# Nanobody mutations against a YlmC/YmxH family sporulation protein

The target was a YlmC/YmxH family sporulation protein from Eubacteriales, possibly a single domain of it.

Target sequence: MVRSSELKQMEVVDVTDGKRLGMIKDLEIDLKQGKIISIVVPAPGNFFSLLLKEKVIVIPWDKIVTIGEDVILVNTEGMHISPR

Starting nanobody, numbered sequentially along the chain: QVKLQESGGGLVQPGGSLRLSCASSVPIDGFVLLGWYRQAPGKQRELVAGIVGPDQTLYADSVKGRFTISRDDAKNTVFLQMNSLTTEDTAVYYCNALRTRRGSAYTYWGQGTQVTVSS

Folding the sequences together gives this model.
């Protein structure tokens, strides 16, 4: 049993290159099915941060490799990152 | 403070085997991820194999069935057994470890060891 506040304390690490993506910022939920479909992490500060109010990376749930106590491992291989 | 040192790389013919070692300056039982990555010339670094928590293992599809990751906590060492090597396995191999402290993740990288598969 995990509360959303506990998920937001977990750091997301991309296993494709070992980079830390940051803490979970938000979740996307399919209300019809009651299922989490994506996790939302902050995007790195860069040129795009001037163009977006709060740039994020949305990672589909099926890209999660494992969920540990303090870390969530994701595999972004072949994924197109869509800033929001 | 945490130092990782790879060894065991070298030149080997296709079909051969190598065993890589990664020695840690600290006990490894506290790491959430212990992993091997590789980077070939002109390519991005990619995950080869990892151990998550005490016993969950991960492998890249390209190495499944040929490579085995393991650990020896008494020696503070992570291993990568590489069998049936092909020229596509030529790369610098890096050891990586990740642990959490006070809710923050810390990653550590070794210096790398060259593996060359050539006829």
């Amino acid at each position: 049993m995990v509360r959303s506040s506990e998920l937001k304390q977990m750091e997301v690490v991309d296993v494709t290159d070992g980079k830390r993506l940051g803490m979970i910022k938000d979740l996307e939920i399919d209300l019809k099915q009651g299922k989490i479909i994506s996790i939302v992490v902050p995007a790195p500060g860069n040129f795009f941060s001037l163009l977006l109010k709060e740039k994020v990376i949305v990672i589909p749930w099926d890209k999660i490799v494992t969920i540990g106590e303090d870390v969530i491992l994701v595999n972004t291989e072949g994924m197109h990152i869509s800033p929001r | 403070q945490v130092k990782l040192q790879e060894s065991g790389g070298g030149l080997v013919q296709p079909g051969g085997s190598l065993r890589l070692s990664c020695a840690s300056s600290v006990p490894i039982d506290g790491f959430v991820l212990l992993g091997w990555y590789r980077q070939a010339p002109g390519k991005q670094r990619e995950l080869v194999a990892g151990i998550v928590g005490p016993d969950q293992t991960l492998y890249a599809d390209s190495v499944k069935g040929r490579f085995t990751i393991s650990r020896d906590d008494a020696k503070n060492t992570v291993f990568l057994q590489m069998n049936s090597l092909t020229t596509e396995d030529t790369a610098v191999y890096y050891c990586n470890a990740l642990r959490t402290r006070r809710g923050s993740a810390y990653t550590y990288w070794g210096q790398g060891t060259q593996v060359t598969v050539s006829s």

Every structure and outcome here came from computer prediction, and none was measured in an assay.

## The CDR2 loop

The first variant, Q56V, was a drop, predicted to bind the target worse than the starting nanobody, which served as the baseline. It replaced a flexible, polar side chain in CDR2 with a short, branched, hydrophobic one. Neither sequence could be placed on the target reliably, so there were no contacts to explain the difference.

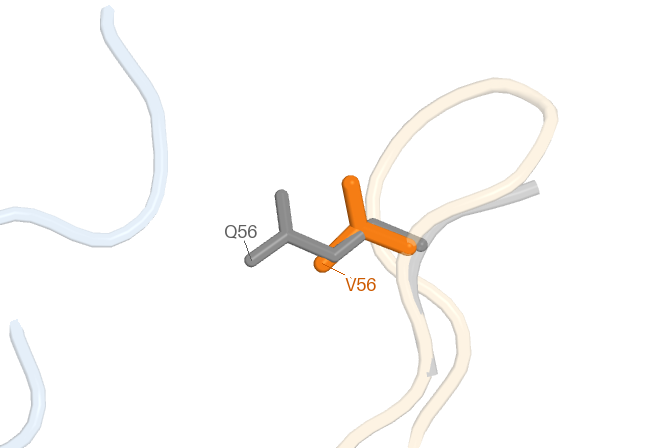
Q56V, with the old binder laid onto the new pose and no target residue near enough to draw; close-ups show old side chains in gray, new ones in orange and target residues in blue. Each close-up shows one of several predicted models, with close polar atoms joined by dashes; the discussion ignores those that don't recur across predictions.

It seemed that V52H with L58F also left predicted affinity lower. Both mutations put rings in place of aliphatic CDR2 side chains, but the binding position remained uncertain and neither could be singled out.

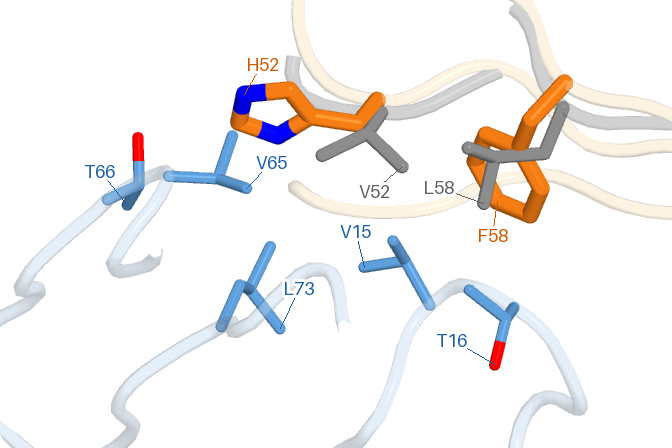
V52H and L58F, with the old binder laid onto the new pose, beside target Val15, Thr16, Val65, Thr66 and Leu73.

The P54G variant's computed affinity was about the same as the baseline's. Trading proline for glycine should loosen CDR2, yet no dependable pose emerged, and the starting sequence stayed in place.

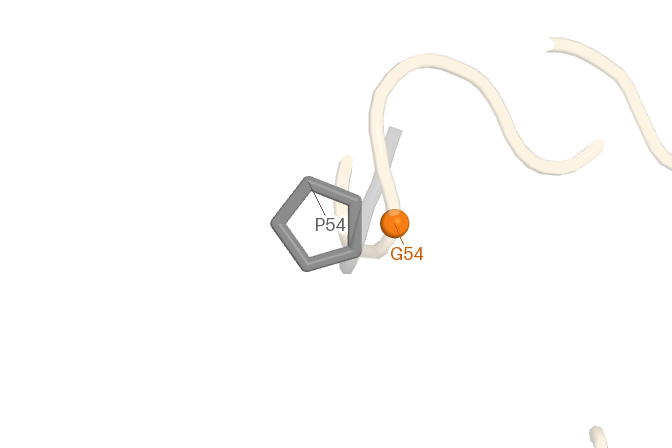
P54G, with the old binder laid onto the new pose and no target residue within drawing range.

## The CDR3 loop

Given T100E and G103K, the model expected improved binding, and the pair became the new baseline. The nanobody now had a credible pose. Its Glu100 lay against target Gly68, Glu69 and Val71 and hydrogen bonded to the backbone of Glu69, Asp70 and Val71, while its Lys103 hydrogen bonded to Gln9 in a target helix.

An acid looks like an odd partner for an acidic loop, and Glu100 did sit near the like charge of target Asp70. However, a carboxylate is a good acceptor for backbone NH groups, and glutamate reaches farther than threonine. Those bonds plausibly outweighed the repulsion, although the two mutations were not tested separately.

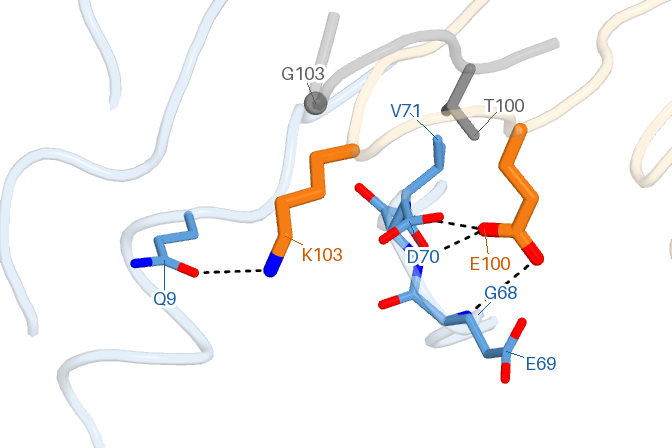
T100E and G103K, with target Gln9, Gly68, Glu69, Asp70 and Val71.

In the E100W, K103A variant, predicted binding was far weaker than in the baseline, and the pose became unreliable again. Tryptophan cannot accept hydrogen bonds as a carboxylate does, and alanine has no polar group to offer target Gln9. The result suggested that these polar contacts had helped position the nanobody, and Glu100 and Lys103 were retained.

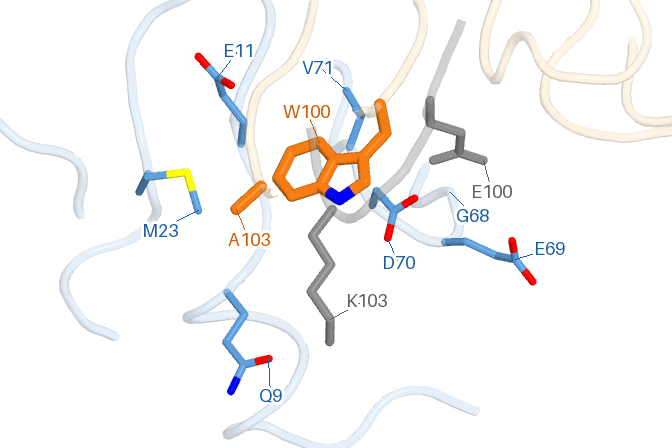
E100W and K103A, with target Gln9, Glu11, Met23 and the stretch from Gly68 to Val71.

## CDR1 and CDR3 along the target's strands

L33M with T107L made a likely better binder by prediction, and both were carried forward. In CDR1, Leu33 had only grazed target Val15 and Leu73, whereas the longer, more flexible Met33 settled against both. In CDR3, Thr107 had brushed target Gly18, while Leu107 rested on Arg20, whose side chain has a hydrocarbon stem suited to nonpolar packing.

Other contacts shifted too. The backbone of binder Ala105 gained a hydrogen bond to target Arg20, and framework Asp61 approached the like charge of target Glu77. Binder Lys103 lost its bond to Gln9, and binder Ser104 lost its bonds to Glu11 and Arg20. Better packing may have more than repaid those losses.

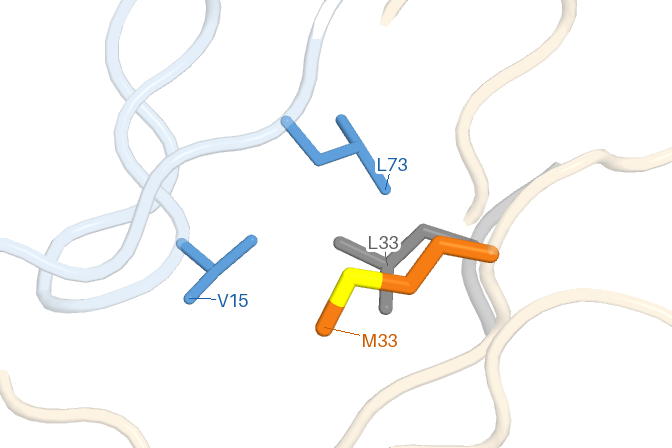
L33M beside target Val15 and Leu73.

The R102Y, S104N variant brought no predicted gain or loss and was set aside. Binder Arg102 had made only glancing contact with target Asp70. Tyr102 hydrogen bonded to that residue, but through its own backbone, which needs no aromatic ring. Asn104 skimmed target Glu11, Asp70 and Val71 much as serine had, adding only a light touch on Met23.

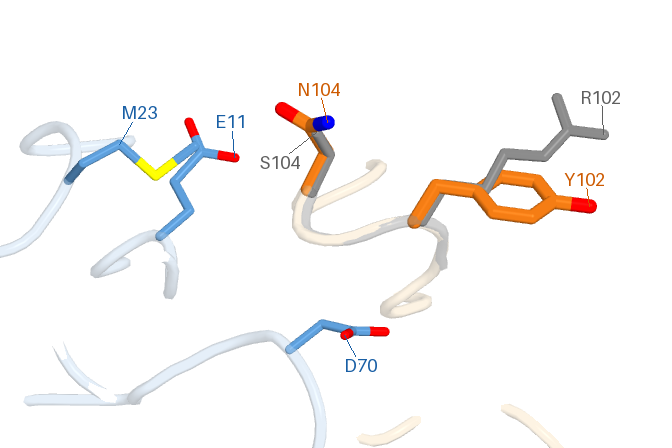
R102Y and S104N, with target Glu11, Met23 and Asp70.

On its own, V32I appeared to raise predicted affinity, and it joined the baseline. Val32 in CDR1 had made no consistent contact, but Ile32 packed against target Thr66 and Leu73, both in strands. Binder Leu107 also picked up packing on target Gly18. Isoleucine keeps valine's branching and adds one carbon, apparently enough to reach the hydrophobic patch that Met33 already touched.

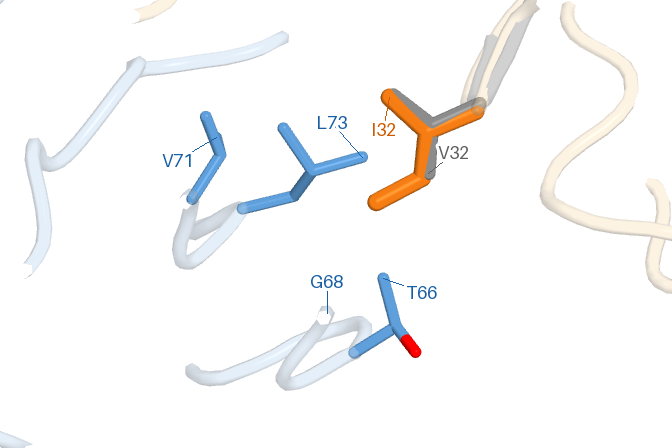
V32I among target Thr66, Gly68, Val71 and Leu73.

## CDR2 and the edges of the interface

The L58R variant's modelled affinity was lower than the baseline's, so Leu58 stayed. Both side chains at this CDR2 position packed on target Val65, but with arginine present, binder Val52 lost its packing on target Leu73. The likely problem was a charged group placed beside a nonpolar surface with no salt bridge to compensate.

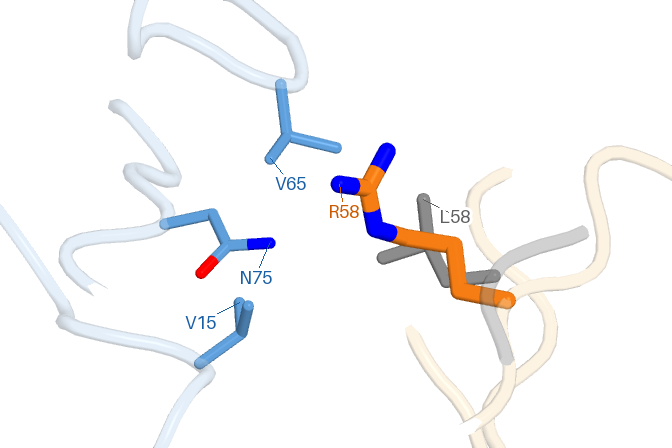
L58R, with target Val15, Val65 and Asn75.

With L98I and S104R in CDR3, the model expected improved binding, and this became the baseline. The mutated residues' own contacts did not explain it. Leu98 had packed on target Val13, while Ile98 only brushed Val13 and Leu73. Arg104 gave up serine's faint contacts and sat near target Arg20, another positive charge.

The gains appeared nearby, where binder Lys103 now packed on target Asp70 and binder Leu107 on target Val13. CDR3 may therefore have seated itself better as a whole. Binder Val52 lost its packing on Leu73 here too, so that loss alone was probably not what had hurt L58R.

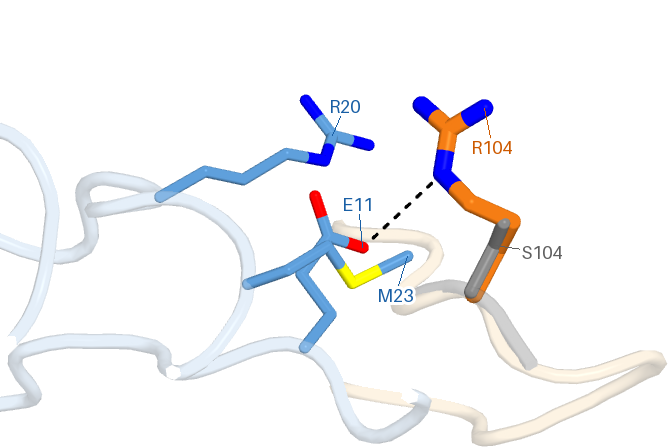
S104R, with target Glu11, Arg20 and Met23.

In the G53N, R102G variant, computed binding was about as strong as in the baseline, which was left unchanged. Position 53 in CDR2 had no lasting contact as either residue. Gly102 made a backbone hydrogen bond to target Asp70, as Tyr102 had, and binder Glu100 gained packing on Asp70. With arginine, tyrosine and glycine all tolerated, the side chain at 102 seemed to matter little.

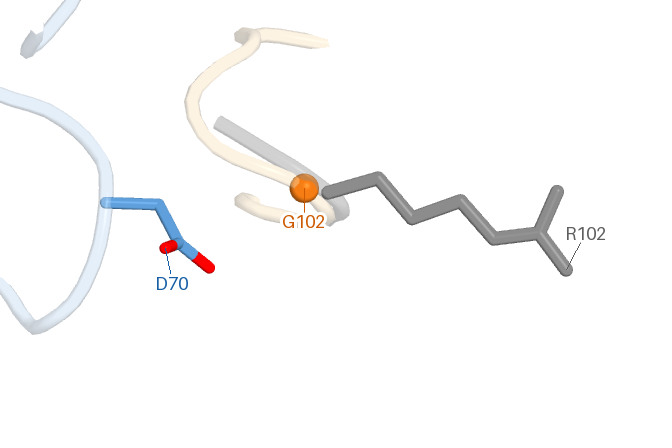
R102G next to target Asp70.

G30I with G53N was predicted to be on par with the baseline and was not kept. Ile30 in CDR1 found no regular partner, just like the glycine before it. Asn53 lightly touched target Thr66, and binder Lys103 lost its packing on target Asp70. Unlike at position 32, the added hydrophobic bulk never engaged the target.

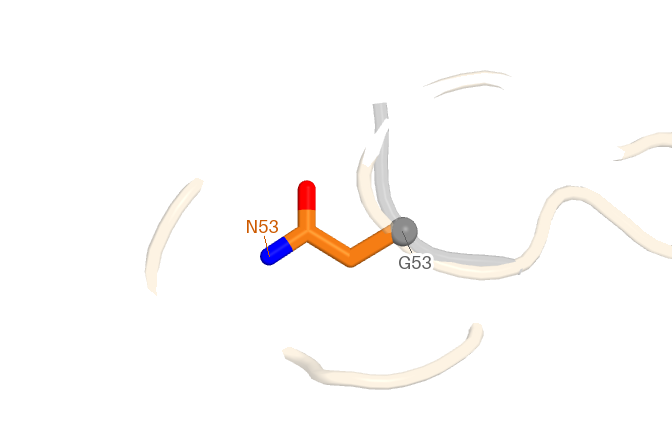
G53N, with no target residue close enough to be shown.

The G53N, P54G variant was likewise neither a gain nor a loss in the prediction, and the baseline stood. This time Asn53 formed a hydrogen bond to target Thr66, while position 54 remained out of steady contact. An exposed hydrogen bond often just replaces one to water, which could explain why it earned nothing.

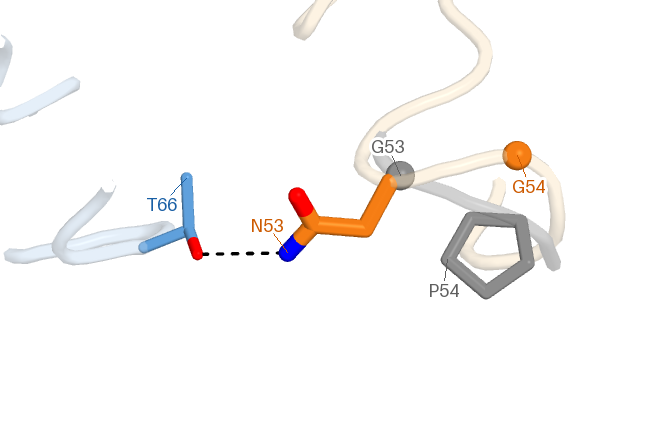
G53N and P54G, with target Thr66.

It seemed that Q56R with R101K left predicted affinity where it was, and neither was adopted. Binder Gln56 had only skimmed target Val65, whereas Arg56 packed against it and hydrogen bonded to its backbone. Lys101 kept both the charge of Arg101 and its marginal contact with target Asp70. The extra contacts at 56 may have been offset by the cost of ordering a long, flexible side chain.

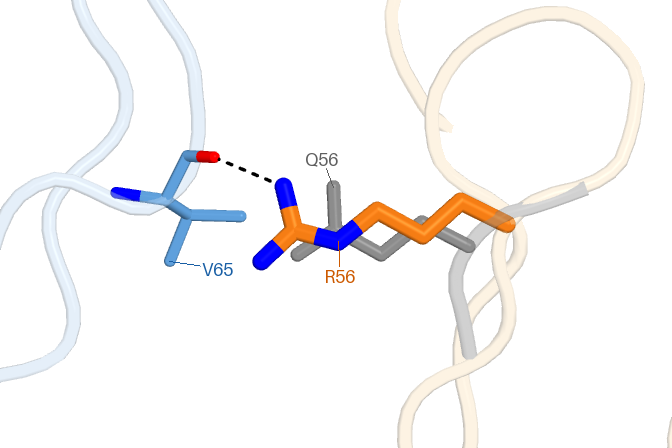
Q56R beside target Val65.

## CDR3 near Gly18, Arg20 and Asp70

The L107Q variant's computed affinity fell below the baseline's, and it was discarded. Binder Leu107 had covered target Val13, Gly18 and Arg20, and Gln107 exchanged that packing for a hydrogen bond to the Gly18 backbone. Binder Trp109 also lost its packing on Gly18, as did binder Lys103 on Asp70. This single mutation suggested that the site valued nonpolar coverage above a polar bond.

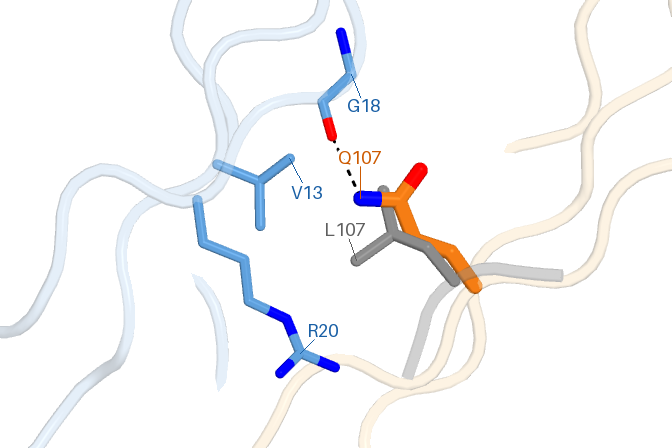
L107Q, with target Val13, Gly18 and Arg20.

Given K103S and L107F, the model expected essentially unaltered binding, so the baseline was retained. Phe107 covered the same target residues as leucine, consistent with a need for a sizeable hydrophobic side chain. Ser103 gave up lysine's packing and salt bridge with target Asp70, but hydrogen bonded to the target's Gln9 backbone and, through its own backbone, to Asp70. Binder Val52 regained packing on target Leu73, while binder Trp109 lost it on Gly18.

The salt bridge thus looked replaceable, though the two mutations could have offset each other. That hinted, without proving it, that losing Glu100 had been the larger problem in the E100W, K103A variant.

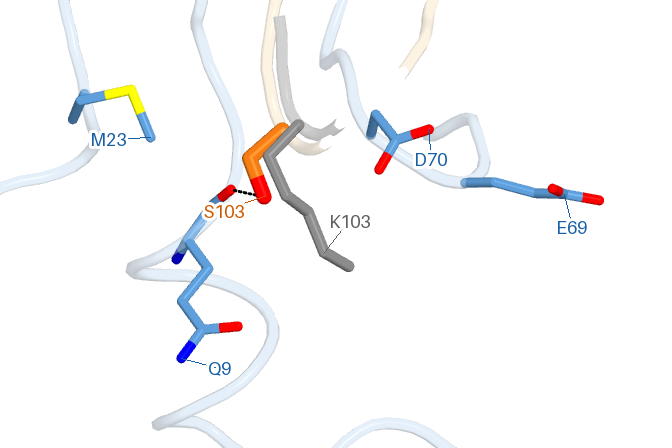
K103S, with target Gln9, Met23, Glu69 and Asp70.

## The interface as a whole

The best design carried V32I, L33M, L98I, T100E, G103K, S104R and T107L. It was predicted to bind far better than the starting nanobody, with moderate confidence in the modelled interface.

Final sequence: QVKLQESGGGLVQPGGSLRLSCASSVPIDGFIMLGWYRQAPGKQRELVAGIVGPDQTLYADSVKGRFTISRDDAKNTVFLQMNSLTTEDTAVYYCNAIRERRKRAYLYWGQGTQVTVSS

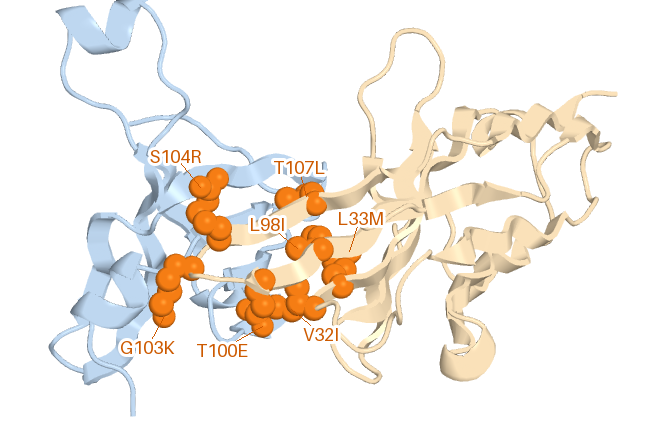
The final complex, with the target in pale blue, the binder in pale orange and the side chains that differ from the start as orange spheres.

The predictions favored hydrophobic side chains over the target's Val15, Val65, Thr66 and Leu73, supplied by binder Ile32, Met33, Val52 and Leu58. They also favored leucine at binder position 107, with phenylalanine tolerated, lying across target Val13, Gly18 and Arg20. The binder's framework extended this surface, with Tyr37 and Leu47 packing on target Val15 and hydrogen bonding to the backbone of Val15 and Thr16 respectively, and Trp109 resting on Gly18.

On the polar side, the favored designs had glutamate at binder position 100, bonded to the target backbone from Glu69 to Val71. Binder Lys103 paired with target Asp70, though serine was tolerated alongside Phe107, and the backbone of binder Ala105 bonded to target Glu11 and Arg20. Nearby like charges were not disqualifying, since binder Asp61, Glu100 and Arg104 each had one.

The predictions argued against arginine at binder position 58, glutamine at 107, and replacing Glu100 and Lys103 together with nonpolar residues. The substitutions tried at 30, 53, 54, 56, 101 and 102 brought no predicted benefit, even when they added a hydrogen bond. Overall, the model favored a binder that gripped the backbone of the target's acidic loop and covered the neighboring strands with well-fitted nonpolar side chains.